User: The target is the Ig-like V-type domain of Macaca fascicularis endothelial cell-selective adhesion molecule: ELQLHLPANQLQAVEGGEVVLPAWYTLHAEVSSAQPGEVPFVMWFFKDKEKEDQVLSYINGVTTSKPGVSLVYSMPSRNLSLRLEGLQEKDSGPYSCSVNVQDKNGQASGHSIK

The starting design is an 84-residue minibinder: SRNNFKVSARDFLRAAERAEDLDLPEHVKRAYRRVREWLEELRRRVSLENINLYILFDGDGDMYVFVKYREGDETKQGLFKFPQ

Predicted starting complex, target first:
């Protein structure tokens, strides 16, 4: 069973600064590290009011992201933590993560607010 | 970015109507057929405005359609993969 863990904490940042949004998934709880061939499909979203936009995706070796957005860990990894740099007031708001591993879906359940 | 496209469900269905007549790769046509079928069933219980699609291609050219929608107070998701 795949479970996605996102802290529901409000994070503080200064304009121009950096913040890390922690996220990780568990799969087969007895194994803490990604196994060979375990490659996650990952999307991170930012929701401004009712509009939700993708800020990063990782799909089969290709990472696509907006400027200032990156993954903290080299993929593949069960740690999906997101780094946001060069923060502006417009980046304030909730973020969410979706993951799919081996045809199992992880639910997006967390928020991070400036 | 260039390999990721957010598409409304309404626009996706509109594009799917024309997909068979366009010079598109076969796996892309398969994606339109399969996801259109799925959307037509889903729209019977979820408003199209509550369904978001993201079209993605990987480095091998395989096509993925990630779907995120709200049904009641639950957010649900799905991922379709269409190998080249």

Where does it sit?

Advisor: Its four strands lie against target strands carrying hydrophobic Phe41, Met43, Phe45 and Ile59, along with polar Glu52, Gln54, Ser98 and Asn100. A target loop adds Asn60. Every structure and outcome here is computed, with no experimental confirmation.

User: Binder Asn4, on strand 1, contacts target Gln54 and Thr64 and hydrogen-bonds to Ser57. Should I worry about changing Asn4 to His?

Advisor: Yes, binding is predicted to worsen. The variant has no reliable pose, so I can only suggest that the ring fits this spot poorly. Asn4 stays.

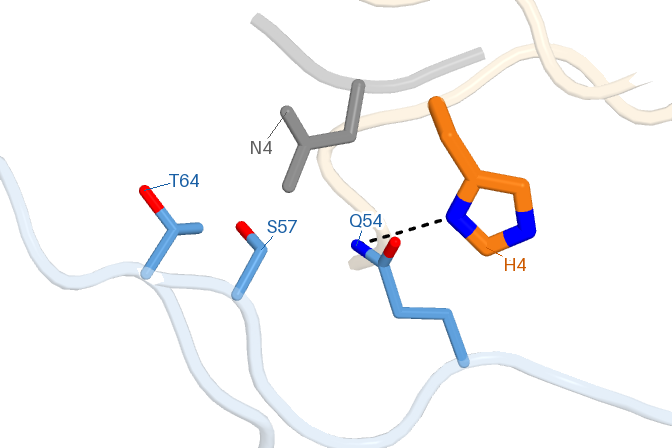
Binder Asn4 to His, with the old side chain gray, the new one orange, and target Gln54, Ser57 and Thr64 blue. Each close-up shows one of several predicted models, with close polar atoms joined by dashes; the text counts only contacts that most of the models share.

User: Binder Tyr64, on strand 3, rests on target Ile59. Should Tyr64 to Trp go into affinity maturation?

Advisor: Yes, it is predicted to boost binding, and it carries forward. Trp also rests on target Ile59, perhaps covering it better with its larger ring. Binder Asp60 gains a hydrogen bond to target Asn60, while binder Lys6 and Gln77 lose their respective links to target Asp53 and Gly106.

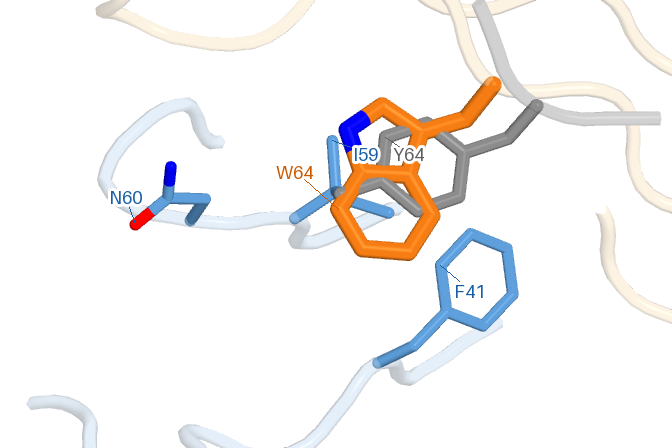
Binder Tyr64 to Trp, with target Phe41, Ile59 and Asn60.

User: Binder Asp58 on strand 2 and Asp60 in the following loop both hydrogen-bond to target Asn60, and the former also contacts target Ile59. Is the effect of Asp58 to Trp plus Asp60 to His positive, negative or null?

Advisor: Strongly negative for predicted affinity, with no dependable pose. Bulky rings may disrupt those polar contacts, though neither change can be blamed individually.

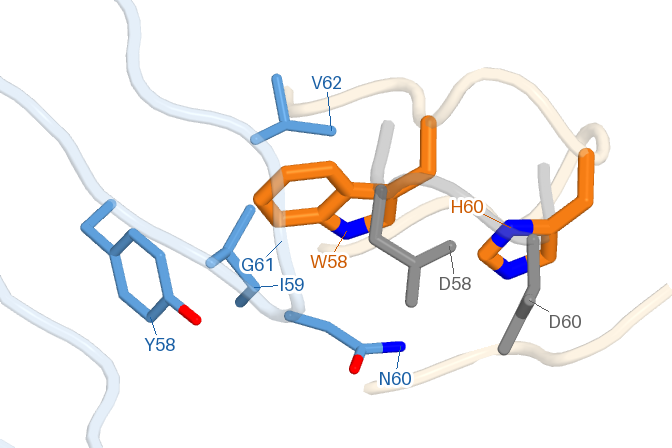
Binder Asp58 to Trp and Asp60 to His, overlaid on the earlier pose beside target Ile59 and Asn60.

User: Binder Phe66, on strand 3, contacts target Phe41, Met43, Phe45 and Ser98. Binder Leu79, on strand 4, meets target Phe41 and Asn100. With Phe66 to Met and Leu79 to Gln, is binding stronger or weaker?

Advisor: Much weaker in the prediction, and the binder's placement is uncertain. Losing an aromatic ring while adding a polar amide probably leaves the hydrophobic patch poorly covered.

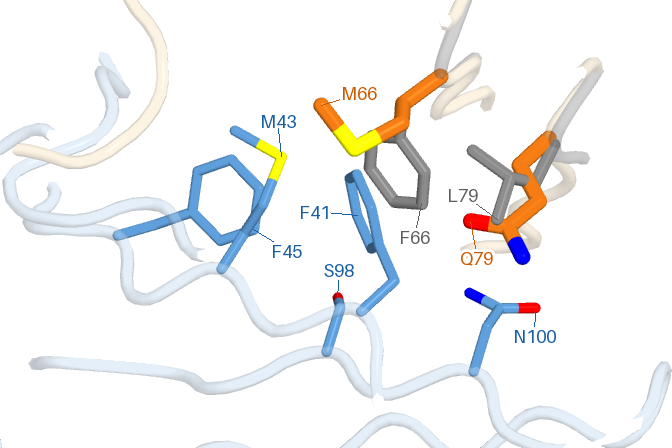
Binder Phe66 to Met and Leu79 to Gln, overlaid on the earlier pose beside target Phe41, Met43, Phe45 and Asn100.

User: Binder Gln77, on strand 4, touches target Asn105 and hydrogen-bonds to Ser98 and the Val99 backbone. Binder Asp58 still engages target Ile59 and Asn60. Does Asp58 to Pro with Gln77 to Val bind less well than the best design so far?

Advisor: Yes, it is expected to bind far less well. No trustworthy pose emerges. Both changes remove hydrogen-bonding groups, and proline may distort the strand, so either could be responsible.

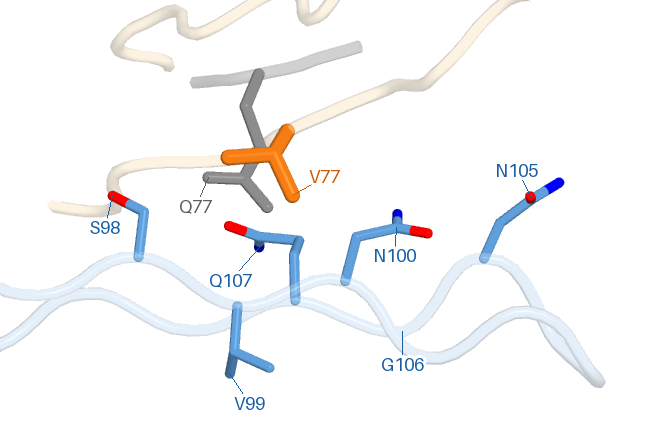
Binder Gln77 to Val, with target Ser98, Val99 and Asn105.

User: Binder Lys68, on strand 3, lies against target Phe45 and forms a salt bridge with Glu52. Does Lys68 to Leu leave affinity intact?

Advisor: No, predicted affinity drops sharply, and the pose becomes unreliable. Lysine offers a greasy stem for the ring and a positive tip for the acid. Leucine lacks that reach and charge, which likely explains the loss.

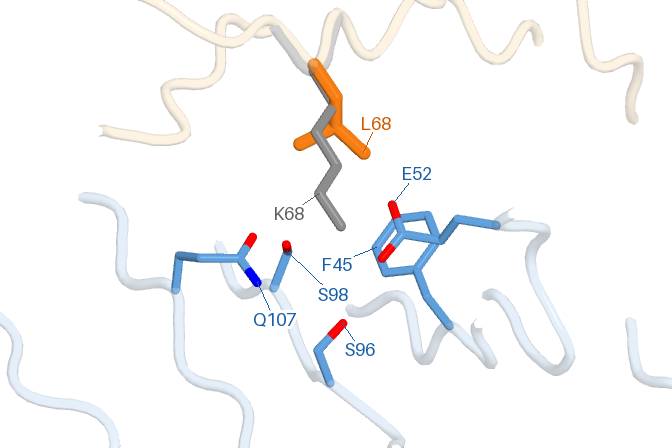
Binder Lys68 to Leu, overlaid on the earlier pose beside target Phe45 and Glu52.

User: Binder Ser1, at the chain's tip, only grazes target Thr64. I'm worried Ser1 to Asn might wreck binding. Should I be?

Advisor: No, modelled binding is about the same. Asn also just brushes target Thr64, suggesting that this position contributes little. Binder Gln77 loses its bond to target Val99 without evident cost. Ser1 stays.

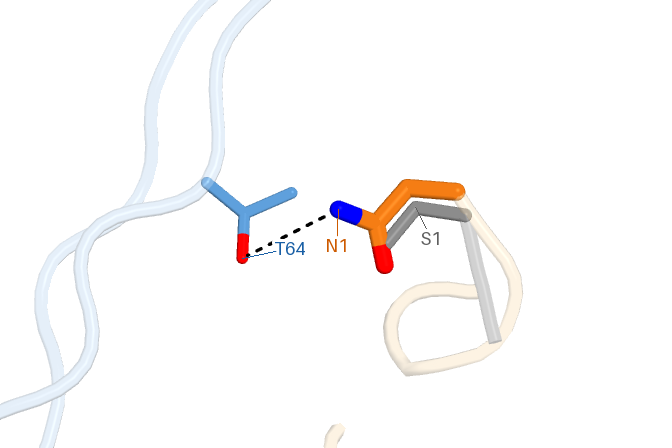
Binder Ser1 to Asn, with target Thr64.

User: Binder Leu79 sits against target Phe41 and Asn100. Should Leu79 to Phe go into affinity maturation?

Advisor: No, it is predicted to undermine binding severely, leaving no credible pose. Hydrophobicity alone seems insufficient here, and the rigid ring may be too large.

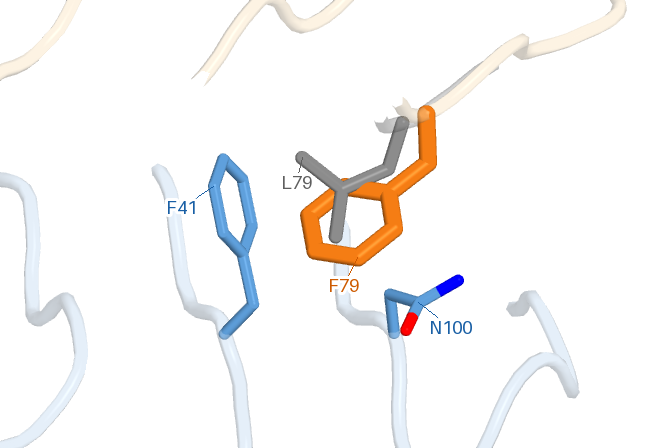
Binder Leu79 to Phe, with target Phe41 and Asn100.

User: Binder Gln77 reaches target Ser98, Val99 and Asn105. Is Gln77 to Asn positive, negative or null for affinity?

Advisor: Negative, as computed. Asn hydrogen-bonds to target Asn100 and, through its own backbone, to Asn105, which it also leans on. The shorter amide apparently cannot reach target Ser98 and Val99. Binder Asp60 also loses its bond to target Asn60.

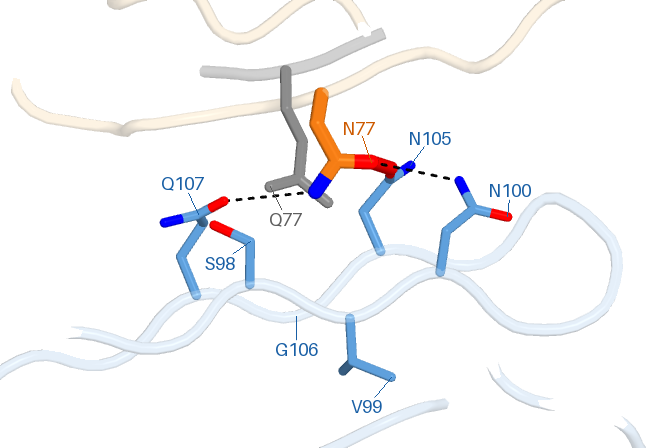
Binder Gln77 to Asn, with target Ser98, Val99, Asn100 and Asn105.

User: Binder Asn4 now hydrogen-bonds to target Gln54, and binder Gly59, in a loop, skims target Asn60 and Val62. With Asn4 to Ile and Gly59 to Lys, is binding stronger or weaker?

Advisor: Stronger in the prediction, so both join Trp64 in the best design so far. The isoleucine nestles against target Met43, Gln54 and Thr64, and the lysine against target Asn60. Binder Asn3 now touches target Val62, and binder Lys6 regains its salt bridge to target Asp53. Broader packing plausibly helps, but the two contributions cannot be separated.

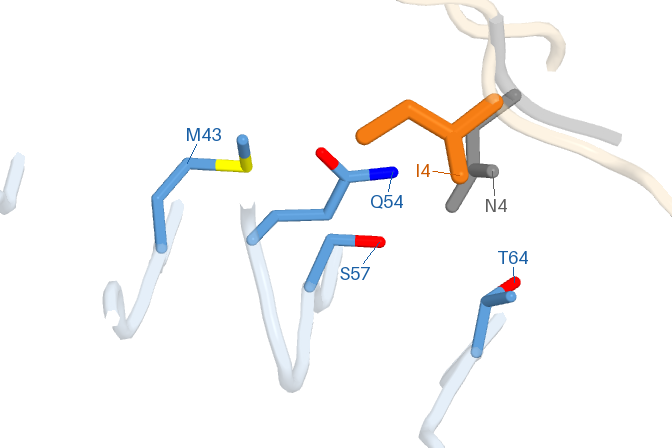
Binder Asn4 to Ile, with target Met43, Gln54 and Thr64.

User: Binder Ile4 shares target Met43 and Gln54 with binder Tyr54, which sits on strand 2 and also contacts target Phe45. Does Ile4 to Tyr with Tyr54 to Gln bind less well than the best design so far?

Advisor: Yes, predicted binding is far poorer, with no reliable placement. Crowding at binder position 4, loss of aromatic packing at 54, or both could account for it.

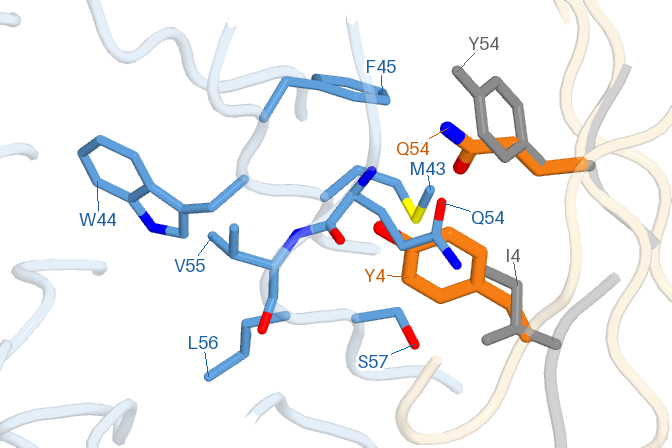
Binder Ile4 to Tyr and Tyr54 to Gln, overlaid on the earlier pose beside target Met43, Phe45 and Gln54.

User: Binder Phe57, on strand 2, hardly reaches target Ile59 and Val62. Does Phe57 to Tyr leave affinity unchanged?

Advisor: No, predicted affinity actually increases, and Tyr57 is kept. Its own contact stays marginal, so the benefit may be indirect. Binder Leu56 now meets target Met43, and binder Lys59 forms a backbone-to-backbone hydrogen bond with target Asn60, which loses its bond to binder Asp60.

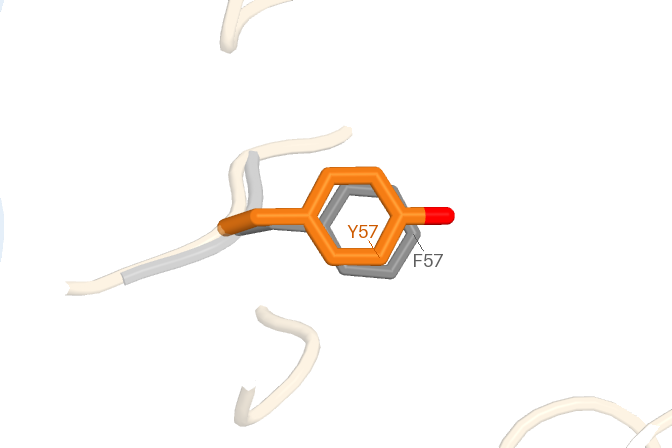
Binder Phe57 to Tyr, with no target residue close enough to draw.

User: Besides that backbone bond, binder Lys59 touches target Gly61. Should I worry about Lys59 to Ile?

Advisor: Yes, binding is predicted to worsen greatly. Ile contacts target Val62 instead, and the backbone bond disappears, possibly because the branched side chain shifts the loop. Binder Asp60 regains target Asn60, but binder Lys6 and Leu56 lose target Asp53 and Met43, respectively.

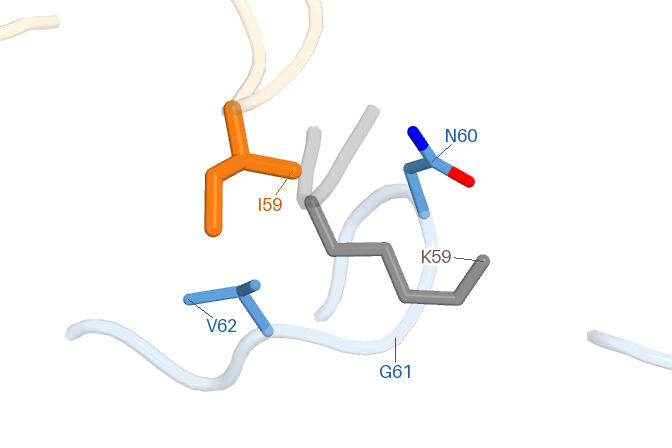
Binder Lys59 to Ile, with target Asn60, Gly61 and Val62.

User: Binder Lys59 engages target Asn60 and Gly61, while binder Leu79 meets target Phe41 and Asn100. Should Lys59 to Arg with Leu79 to Val go into affinity maturation?

Advisor: No, modelled binding suffers badly. Val keeps the same partners, but Arg only skims the target loop, and binder Ile4 and Leu56 lose target Met43. These losses seem to outweigh gains elsewhere, such as binder Trp64 reaching target Phe41. Neither change is isolated here.

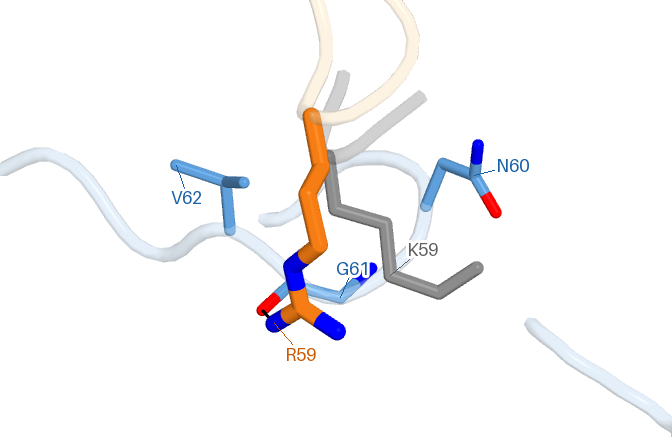
Binder Lys59 to Arg, with target Asn60, Gly61 and Val62.

User: Binder Gln77 currently bonds to the target's Val99 backbone and touches Asn105. Is Gln77 to Arg positive, negative or null?

Advisor: Strongly negative for computed affinity. Arg hydrogen-bonds to target Ser98 and Gln107 and lies against the latter, but gives up the old contacts, while binder Leu56 loses target Met43. The longer side chain may nudge the sheet out of place despite its new bonds.

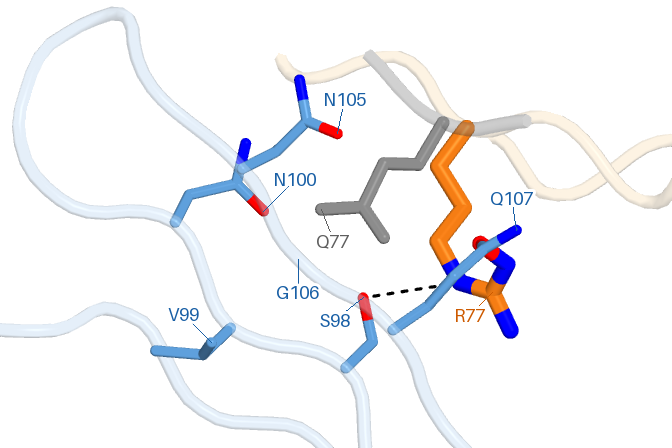
Binder Gln77 to Arg, with target Ser98, Val99, Asn105 and Gln107.

User: Binder Tyr57 only brushes target Ile59 and Val62. Does Tyr57 to Trp make binding stronger or weaker?

Advisor: Much weaker, according to the prediction. Trp makes equally little contact, so direct packing doesn't explain it. The backbone bond between binder Lys59 and target Asn60 disappears, and binder Gln77 switches from target Val99 to Gly106, hinting at a wider shift.

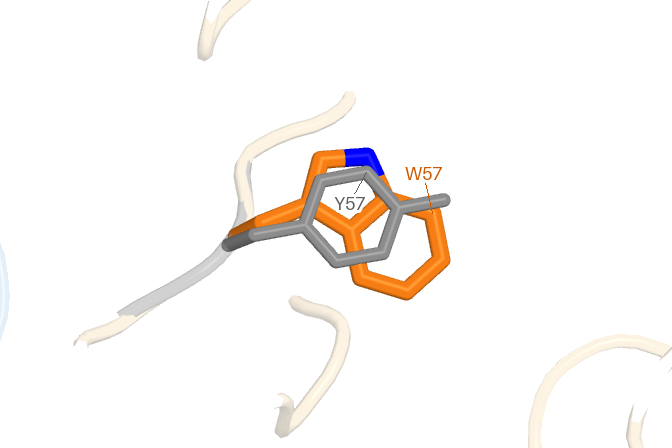
Binder Tyr57 to Trp, with no target residue close enough to draw.

User: Binder Lys59 still meets target Asn60 and Gly61, and binder Gln77 meets target Val99 and Asn105. Does Lys59 to His with Gln77 to Tyr bind less well than the best design so far?

Advisor: Yes, it is expected to bind far less well, and no dependable pose results. Either ring might disturb the hydrogen bonds to the target's backbone.

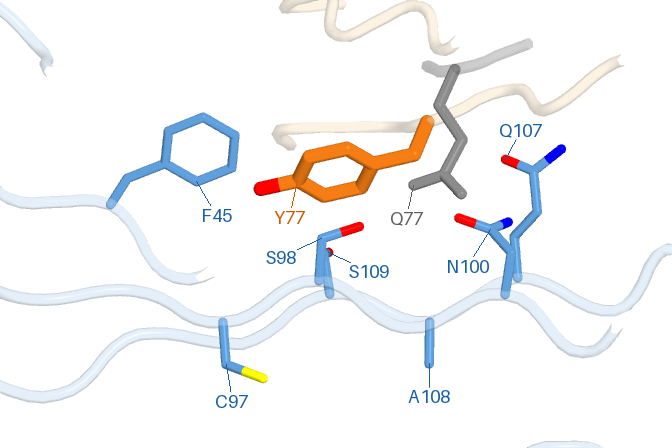
Binder Gln77 to Tyr, with target Phe45, Ser98, Asn100 and Gln107.

User: Which design is best overall, and what does this target want?

Advisor: The best combines Asn4 to Ile, Phe57 to Tyr, Gly59 to Lys and Tyr64 to Trp. Its interface is confidently modelled, and its predicted binding is far better than the start's: SRNIFKVSARDFLRAAERAEDLDLPEHVKRAYRRVREWLEELRRRVSLENINLYILYDKDGDMWVFVKYREGDETKQGLFKFPQ

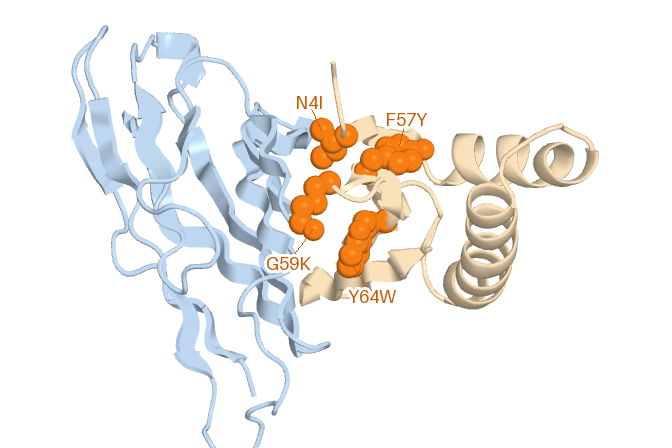
The whole final complex, with the target pale blue, the binder pale orange, and side chains that differ from the start as orange spheres.

The predictions favor a hydrophobic binder face of Ile4, Tyr54, Leu56, Trp64, Phe66 and Leu79 over target Phe41, Met43, Phe45 and Ile59. Around it, they favor positive binder Lys6 and Lys68 opposite target Asp53 and Glu52, and an amide of glutamine's length at binder position 77. Near the target's Asn60 loop, they favor binder Tyr57, a small polar Asp58, and Lys59 with its backbone hydrogen bond.

On the binder, they argue against His at 4, Trp at 57, Ile at 59, Leu at 68, Asn or Arg at 77, and Phe at 79. A larger ring is favored at 64, but elsewhere extra bulk or new hydrogen bonds are no substitute for fit.